Target, a DUF1805 domain-containing protein from Planctomycetota: MSLTKLGYSHRILETPYGPVLGCSYRWPTGQYCAIHTDQGILGCGLYDCEVATKFSMPVAIARGTPDKPLREPEDLLEAKVAEVSEAAMQAGVVPGMTGLEAIAKLLRFS

Starting antibody Fv, with heavy (HC) and light (LC) chains each numbered sequentially: VH: QVQLVQSGAEVKKPGASVKLSCKASGYDFTAHAIHWVRQAPGQSLEWLGWILPNNGITQYSQKFQDRVTITRDTSARTSYMELSSLRSGDTAVYFCARFDSSKGTFYFKYWGKGTLVTVSS VL: DIQMTQSPDSLAVSLGERATINCKSSQSLTVGDGENTALAWYQQKPGQPPKVLIYWASKRVSGVPDRFSASGSGTDFTLTISSLQAADVAVYYCHQLLDGVHTFGQGTKVEIK

A model of the two together, with the target as the first chain:
């Protein structure tokens, strides 16, 4: 039995607003990445903001572009936030922000 | 059908406190913040704060943070707003409200009918 | 806090005529490349809670008549009623929700001339 096609990383990313946990996962049919904070998540398109709203979770979804796809958590920092959960909106995260701006809001939210 | 049903009118003297209630129905109470907004006679709307009923986390307007407390009772599907050290300028209609947050929308779609609080000597 | 200023404070408009209400914010409400502007418009009739008309500065809420329209970005916003009806007599408020803090304009009262 072999899981030879699976990949992942977890690492601390230092941002001007403090440290965050960057995650990435890869498998033969897909991949995703995310940044986790104690207060919420900045994720790629695999996340669902309506589900996050139902559970009062602050979640922001970033979207990449064809020339800047989202593969690693660092990519999320420069990407544009496309959707937010209600709790993320309450924390001050608004669609159109960069991922880094969203992280700044999440880290200030208590 | 989403409904927010508020408690009845109150008459208070300066220096007292008032605790108002807002009972929610027609949706998962724990999934949406309850906001409190007031309106003095002939004046604009003034946001007081919100609570996330799931975990009790609140945020208050800077103007009111020393006097306002917002709580909830999840089993009763009710939010409470208490305003202390009342003065005549606190005479207003107090509303509870909830966002419509579906599909990336964020506006106060659901409002209670409001509770009049009168503060007079 | 972001301050919201409406003009005029009141206006009287003949039935069937155009009403225009302006709202100005103390700082930009537009995020990113201008697609997302954290501003809404509400209608309030006496003895009633506010009713939302417009969100994201220009998008009409489902069920709101198409005579209501809004535009603007940055710091300057406009609500227009293209042909005033008696049912449109109300006070109108703009509302900003940037940074999770909510501020309303002082209101614009619309009356029939």
């Amino acid at each position: 039995m072999s899981l030879t096609k699976l990949g992942y990383s977890h690492r601390i990313l230092e941002t001007p607003y403090g440290p965050v946990l960057g995650c990435s996962y890869r498998w033969p049919t897909g991949q995703y990445c995310a940044i986790h904070t104690d207060q919420g998540i900045l994720g790629c398109g695999l996340y669902d903001c309506e589900v996050a709203t139902k559970f009062s979770m602050p979640v922001a979804i970033a979207r990449g572009t064809p020339d800047k796809p989202l593969r690693e958590p660092e990519d999320l920092l420069e990407a544009k936030v496309a959707e937010v959960s209600e709790a993320a909106m309450q924390a001050g995260v608004v669609p159109g922000m960069t991922g880094l701006e969203a992280i700044a809001k999440l880290l200030r939210f208590s | 059908q989403v409904q927010l049903v508020q408690s009845g009118a109150e008459v208070k003297k300066p220096g007292a406190s008032v605790k108002l209630s807002c009972k929610a129905s027609g949706y998962d109470f724990t999934a949406h913040a309850i906001h409190w907004v007031r309106q003095a006679p002939g004046q604009s709307l003034e946001w007081l704060g919100w609570i996330l009923p799931n975990n009790g986390i609140t945020q208050y307007s800077q103007k009111f943070q020393d006097r306002v407390t917002i709580t909830r009772d999840t089993s009763a599907r009710t939010s409470y707003m208490e305003l202390s050290s009342l003065r005549s300028g606190d005479t207003a209609v107090y509303f509870c409200a909830r966002f419509d947050s579906s599909k990336g929308t964020f506006y106060f779609k659901y409002w209670g009918k409001g509770t009049l609080v009168t503060v007079s000597s | 806090d972001i301050q919201m200023t409406q003009s005029p404070d009141s206006l009287a408009v003949s039935l069937g005529e155009r009403a225009t209400i302006n709202c100005k914010s103390s700082q930009s409400l537009t995020v990113g490349d201008g697609e997302n502007t954290a501003l809404a418009w509400y209608q309030q009739k006496p003895g009633q809670p506010p009713k939302v008309l417009i969100y994201w500065a220009s998008k009409r809420v489902s069920g709101v008549p198409d005579r209501f329209s809004a535009s603007g970005s940055g710091t300057d916003f406009t609500l227009t009623i293209s042909s005033l009806q008696a049912a449109d007599v109300a006070v109108y408020y703009c509302h900003q929700l940037l940074d999770g803090v909510h501020t309303f304009g002082q209101g614009t009262k619309v009356e029939i001339k």

All structures and binding effects here are computed, not measured.

## Variant 1

Problem: Would HC K103→Y with LC V31→I be expected to raise or lower binding? The K103 backbone hydrogen-bonds to target E50, and V31 nestles against target V94, G96 and M97.

Solution: Lower it sharply, most likely. No reliable pose emerges, so contacts cannot show which replacement is responsible. The starting design remains the incumbent.

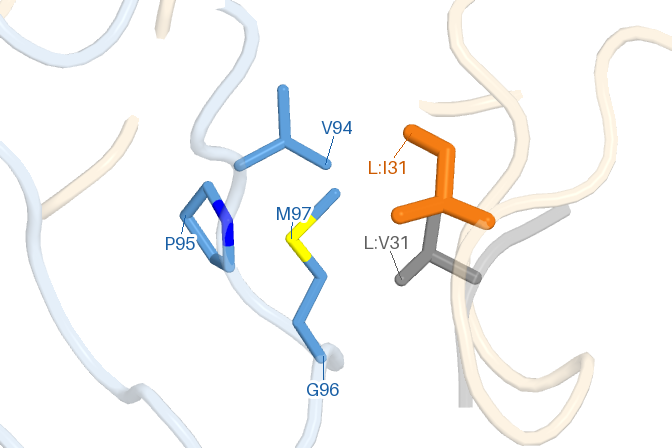
LC V31→I beside target V94, P95, G96 and M97, with old side chains gray, new ones orange and target residues blue. Only one of the repeated predictions is pictured each time, with dashes for its possible hydrogen bonds; the description keeps to bonds found in a majority of the models.

## Variant 2

Problem: Can I order HC N54→H with LC V31→I without losing binding? N54 rests against target S56, and V31 against the target's V94–M97 loop.

Solution: No, predicted binding drops steeply, and the placement is uncertain. Suspicion falls on the recurring isoleucine, whose extra carbon may crowd that loop.

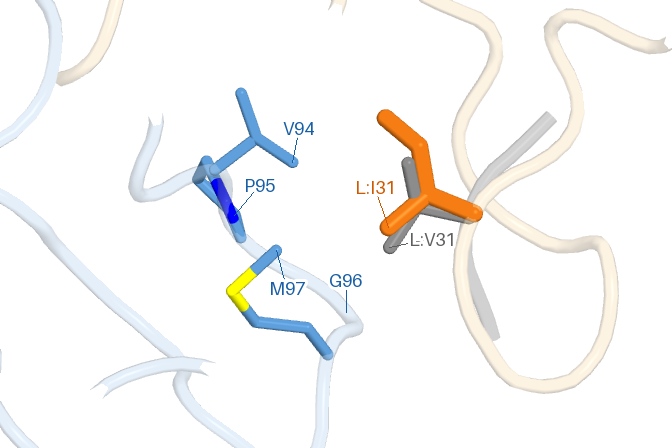
LC V31→I with target V94, P95, G96 and M97.

## Variant 3

Problem: True or false: HC N54→H with HC K103→Y makes a weaker binder. The old residues meet target S56 and E50, respectively.

Solution: True, it is predicted to be weaker. Both contacts persist, but the HC A33 backbone loses its hydrogen bond to target E86. The rings apparently gain nothing to compensate.

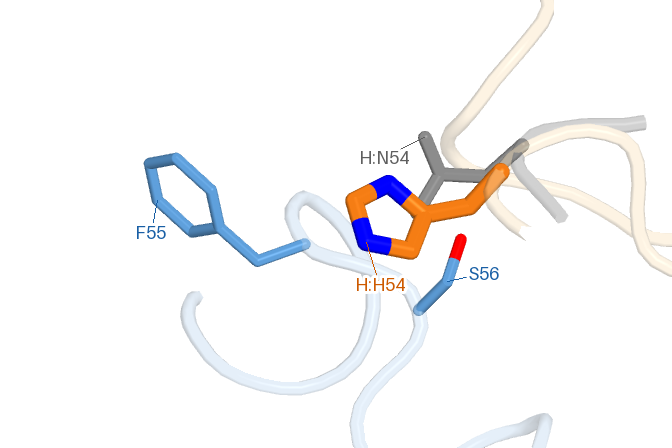
HC N54→H near target F55 and S56.

## Variant 4

Problem: How would binding shift with HC S102→A and LC N36→I? S102 grazes target E50, while N36 lies against target P95 and hydrogen-bonds to its backbone.

Solution: It would probably not shift, and the incumbent stays. A102 has no steady contact, I36 still touches P95, and LC W56 reaches target M89. Nonpolar contact may offset the lost hydrogen bond.

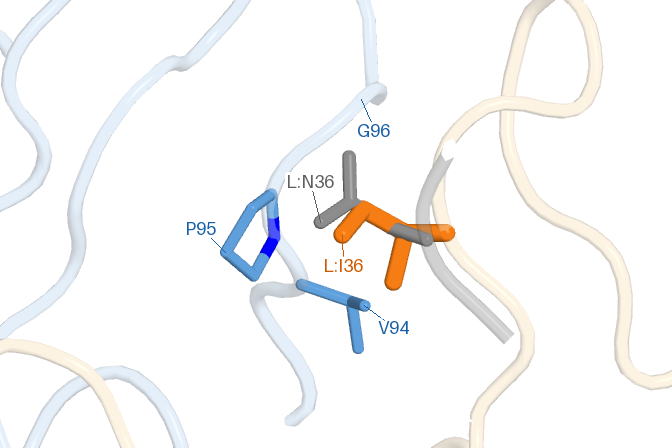
LC N36→I beside target V94, P95 and G96.

## Variant 5

Problem: Assess whether LC V31→L with LC E35→Q damages binding. V31 sits against target V94, G96 and M97; E35 has no steady partner.

Solution: It does; predicted binding suffers badly, with no dependable pose. Leucine, like isoleucine, may be too large here, though the lost negative charge could also matter.

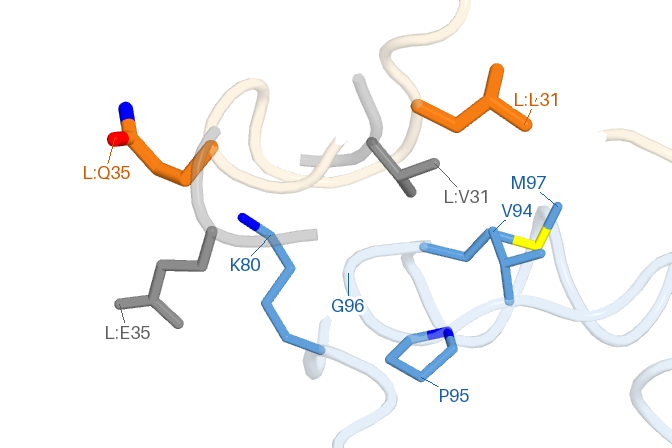
LC V31→L and E35→Q with target K80, V94, P95, G96 and M97.

## Variant 6

Problem: Is HC N54→G with LC V31→I a gain or a loss, in your view? N54 touches target S56, and V31 the target's V94–M97 loop.

Solution: Seemingly a large predicted loss, with the complex unresolved. Isoleucine has now fared badly alongside different HC replacements, which strengthens the case against it.

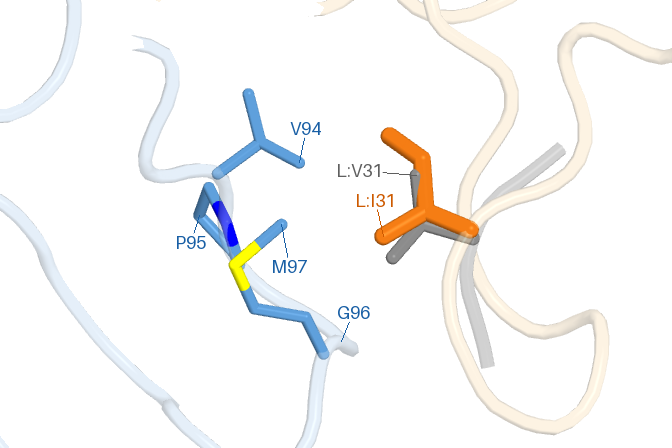
LC V31→I against target V94, P95, G96 and M97.

## Variant 7

Problem: Would HC N54→H, HC K103→Y and LC A38→F be expected to raise or lower binding? N54 meets target S56, K103 bonds to target E50, and A38 has no lasting contact.

Solution: Lower it, most likely. H54 adds target F55, but Y103 only brushes E50. F38 reaches target V94 and P95 while LC W56 loses V94, so the new ring may merely displace an existing one.

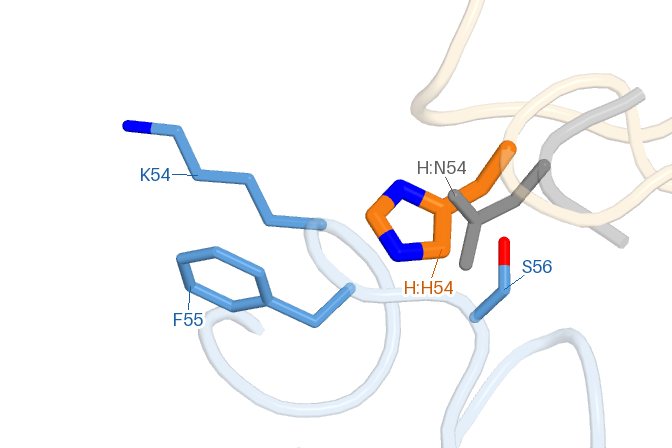
HC N54→H near target K54, F55 and S56.

## Variant 8

Problem: Can I order HC S102→H, LC N36→L and LC D99→Q without losing binding? S102 skims target E50, N36 bonds to the target P95 backbone, and D99 forms a salt bridge with target K105.

Solution: No, binding likely plummets, and the model cannot settle on a pose. Neutral glutamine cannot keep the salt bridge, one plausible cause among these replacements.

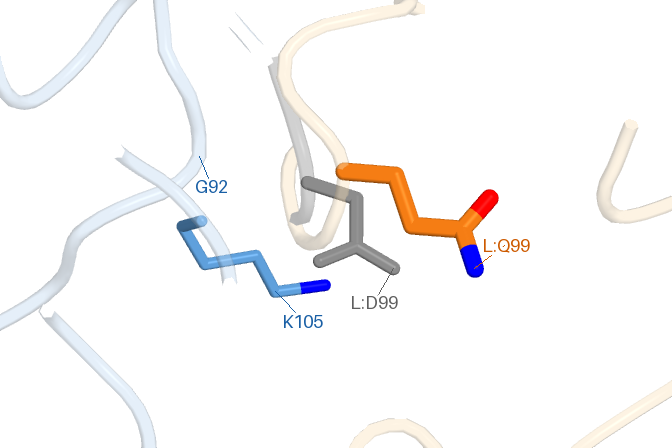
LC D99→Q with target G92 and K105.

## Variant 9

Problem: True or false: HC F99→N with LC D33→Q makes a weaker binder. F99 leans on target E86, and D33 pairs with the charge of target K80.

Solution: True, it is modelled as far weaker, with no trustworthy placement. Losing the aromatic surface, the salt bridge or both could account for this.

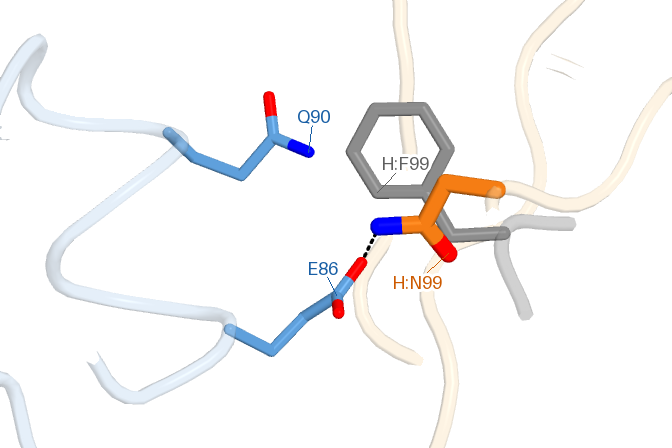
HC F99→N beside target E86 and Q90.

## Variant 10

Problem: How would binding shift with HC A33→N, LC N36→K and LC G100→L? The A33 backbone bonds to target E86, N36 bonds to the target P95 backbone, and G100 lightly touches target M89, Q90 and G92.

Solution: It would likely weaken greatly. No credible pose is available to explain why, though each replacement adds bulk where room may be scarce.

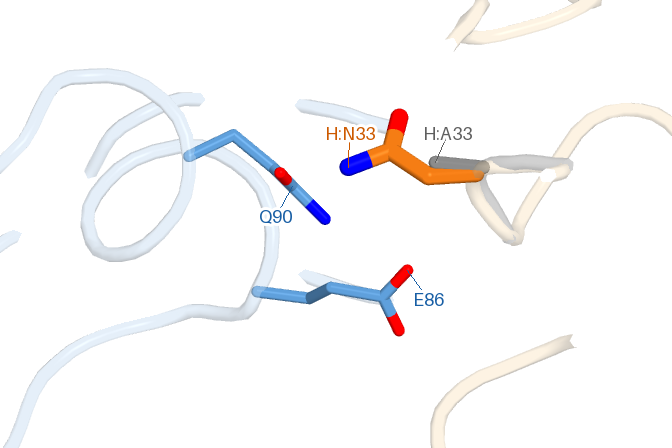
HC A33→N near target E86 and Q90, with the variant overlaid on the incumbent's pose.

## Variant 11

Problem: Assess whether HC N54→H, I57→S and K103→Y together damage binding. N54 touches target S56, I57 grazes target S110, and the K103 backbone bonds to target E50.

Solution: They don't; predicted binding improves, and this becomes the incumbent. The pose shifts. S57 hydrogen-bonds to target Q90 through backbone and side chain, and H54 bonds to target S56 and the F55 backbone. Y103 lies against target C49, E50 and E86 and pairs backbones with V84. HC D28 gains a salt bridge to target K54, while HC T30 and S101 lose hydrogen bonds.

Only I57→S separates this from variant 3, so the small, polar serine probably permits a pose that suits both rings.

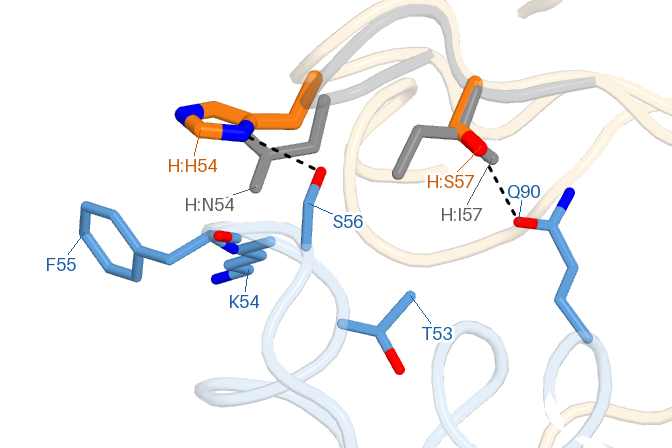
HC N54→H and I57→S with target T53, K54, F55, S56 and Q90, the earlier binder overlaid on the variant's pose.

## Variant 12

Problem: Would you call HC T30→Y with HC F99→Y a gain or a loss? In the incumbent, T30 touches target K54 and F99 touches target M89.

Solution: Seemingly a gain in predicted binding, so both are carried into a new incumbent. Y30 lies against K54, and Y99 against target E86. HC Q59, Y103 and F106 pick up target Q90, T53 and V84, respectively. Tyrosine's broad face and polar tip may suit these long, charged neighbours, but neither replacement is tested alone.

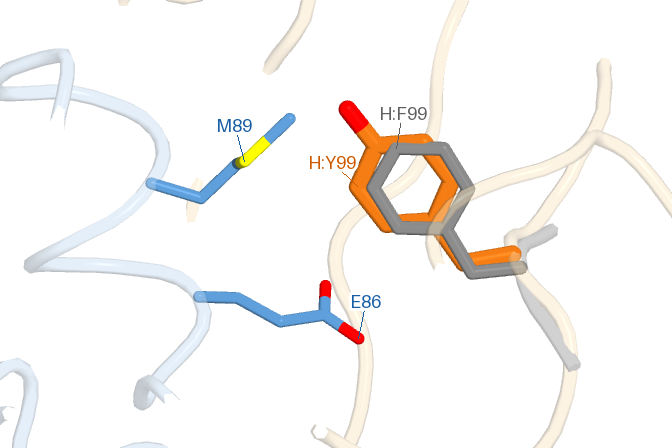
HC F99→Y beside target E86 and M89.

## Variant 13

Problem: Would HC T58→S, Y99→R and Y103→W be expected to raise or lower binding? T58 brushes target Q90, Y99 rests on target E86, and Y103 spans target C49, E50, T53, V84 and E86.

Solution: Lower it, most likely. S58 changes little, R99 forms a salt bridge with E86, and W103 adds target E83 and S85. However, HC H32 and W50 lose E86, and HC H54 loses its bond to the target F55 backbone. The larger side chains may disrupt more than they add.

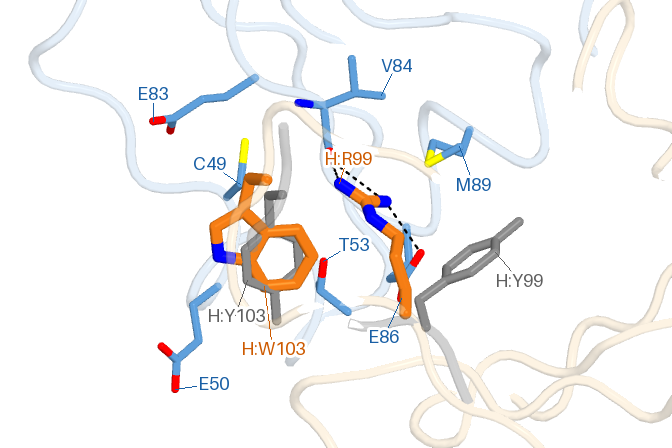
HC Y103→W and Y99→R among target C49, E50, T53, E83, V84, E86 and M89.

## Variant 14

Problem: Can I order HC H54→R, LC V31→I and LC D33→N without losing binding? H54 bonds to target F55 and S56, V31 meets the target's V94–M97 loop, and D33 bridges to target K80.

Solution: No, binding is expected to fall heavily, and the pose is indeterminate. Arginine near target K54, the suspect isoleucine and the lost charge could each contribute.

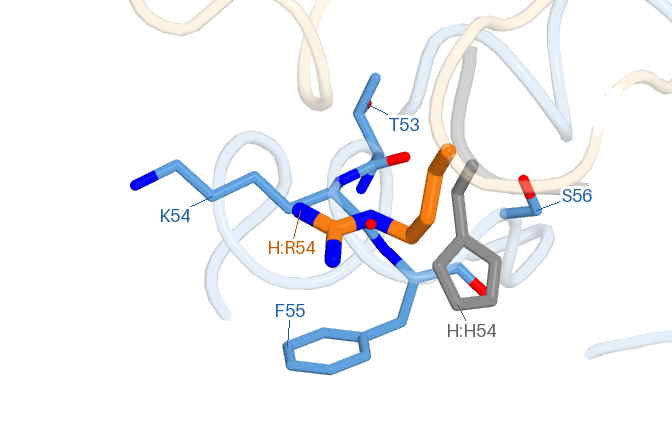
HC H54→R near target T53, K54, F55 and S56, with the variant overlaid on the incumbent's pose.

## What the target wants

The best design is variant 12, carrying HC T30→Y, N54→H, I57→S, F99→Y and K103→Y, and predicted to bind far better than the start: VH: QVQLVQSGAEVKKPGASVKLSCKASGYDFYAHAIHWVRQAPGQSLEWLGWILPHNGSTQYSQKFQDRVTITRDTSARTSYMELSSLRSGDTAVYFCARYDSSYGTFYFKYWGKGTLVTVSS VL: DIQMTQSPDSLAVSLGERATINCKSSQSLTVGDGENTALAWYQQKPGQPPKVLIYWASKRVSGVPDRFSASGSGTDFTLTISSLQAADVAVYYCHQLLDGVHTFGQGTKVEIK

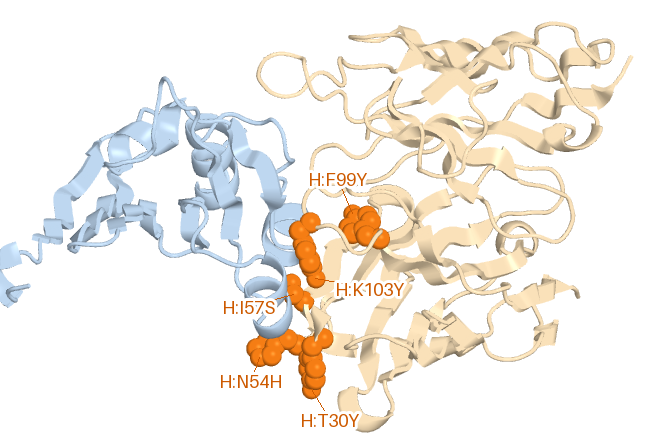
The final complex, with the target pale blue, the binder pale orange and replaced side chains as orange spheres.

The predictions favor surrounding target E86 with hydrogen bonds from HC H32 and the A33 backbone, and with rings at HC 50, 99 and 103. They favor small, polar HC S57 at target Q90, combined with HC H54 at the target's F55–S56 and HC Y103 along its C49–T53 helix. HC Y30 and D28 flank target K54.

On the LC, they favor compact V31 and aromatic W56 against the target's V94–M97 loop, with acidic D33 and E35 facing target K80 and D99 facing target K105.

They disfavor enlarging LC V31, neutralizing those acids, or crowding E86 with HC R99 and W103, although each of these was tested only alongside other replacements.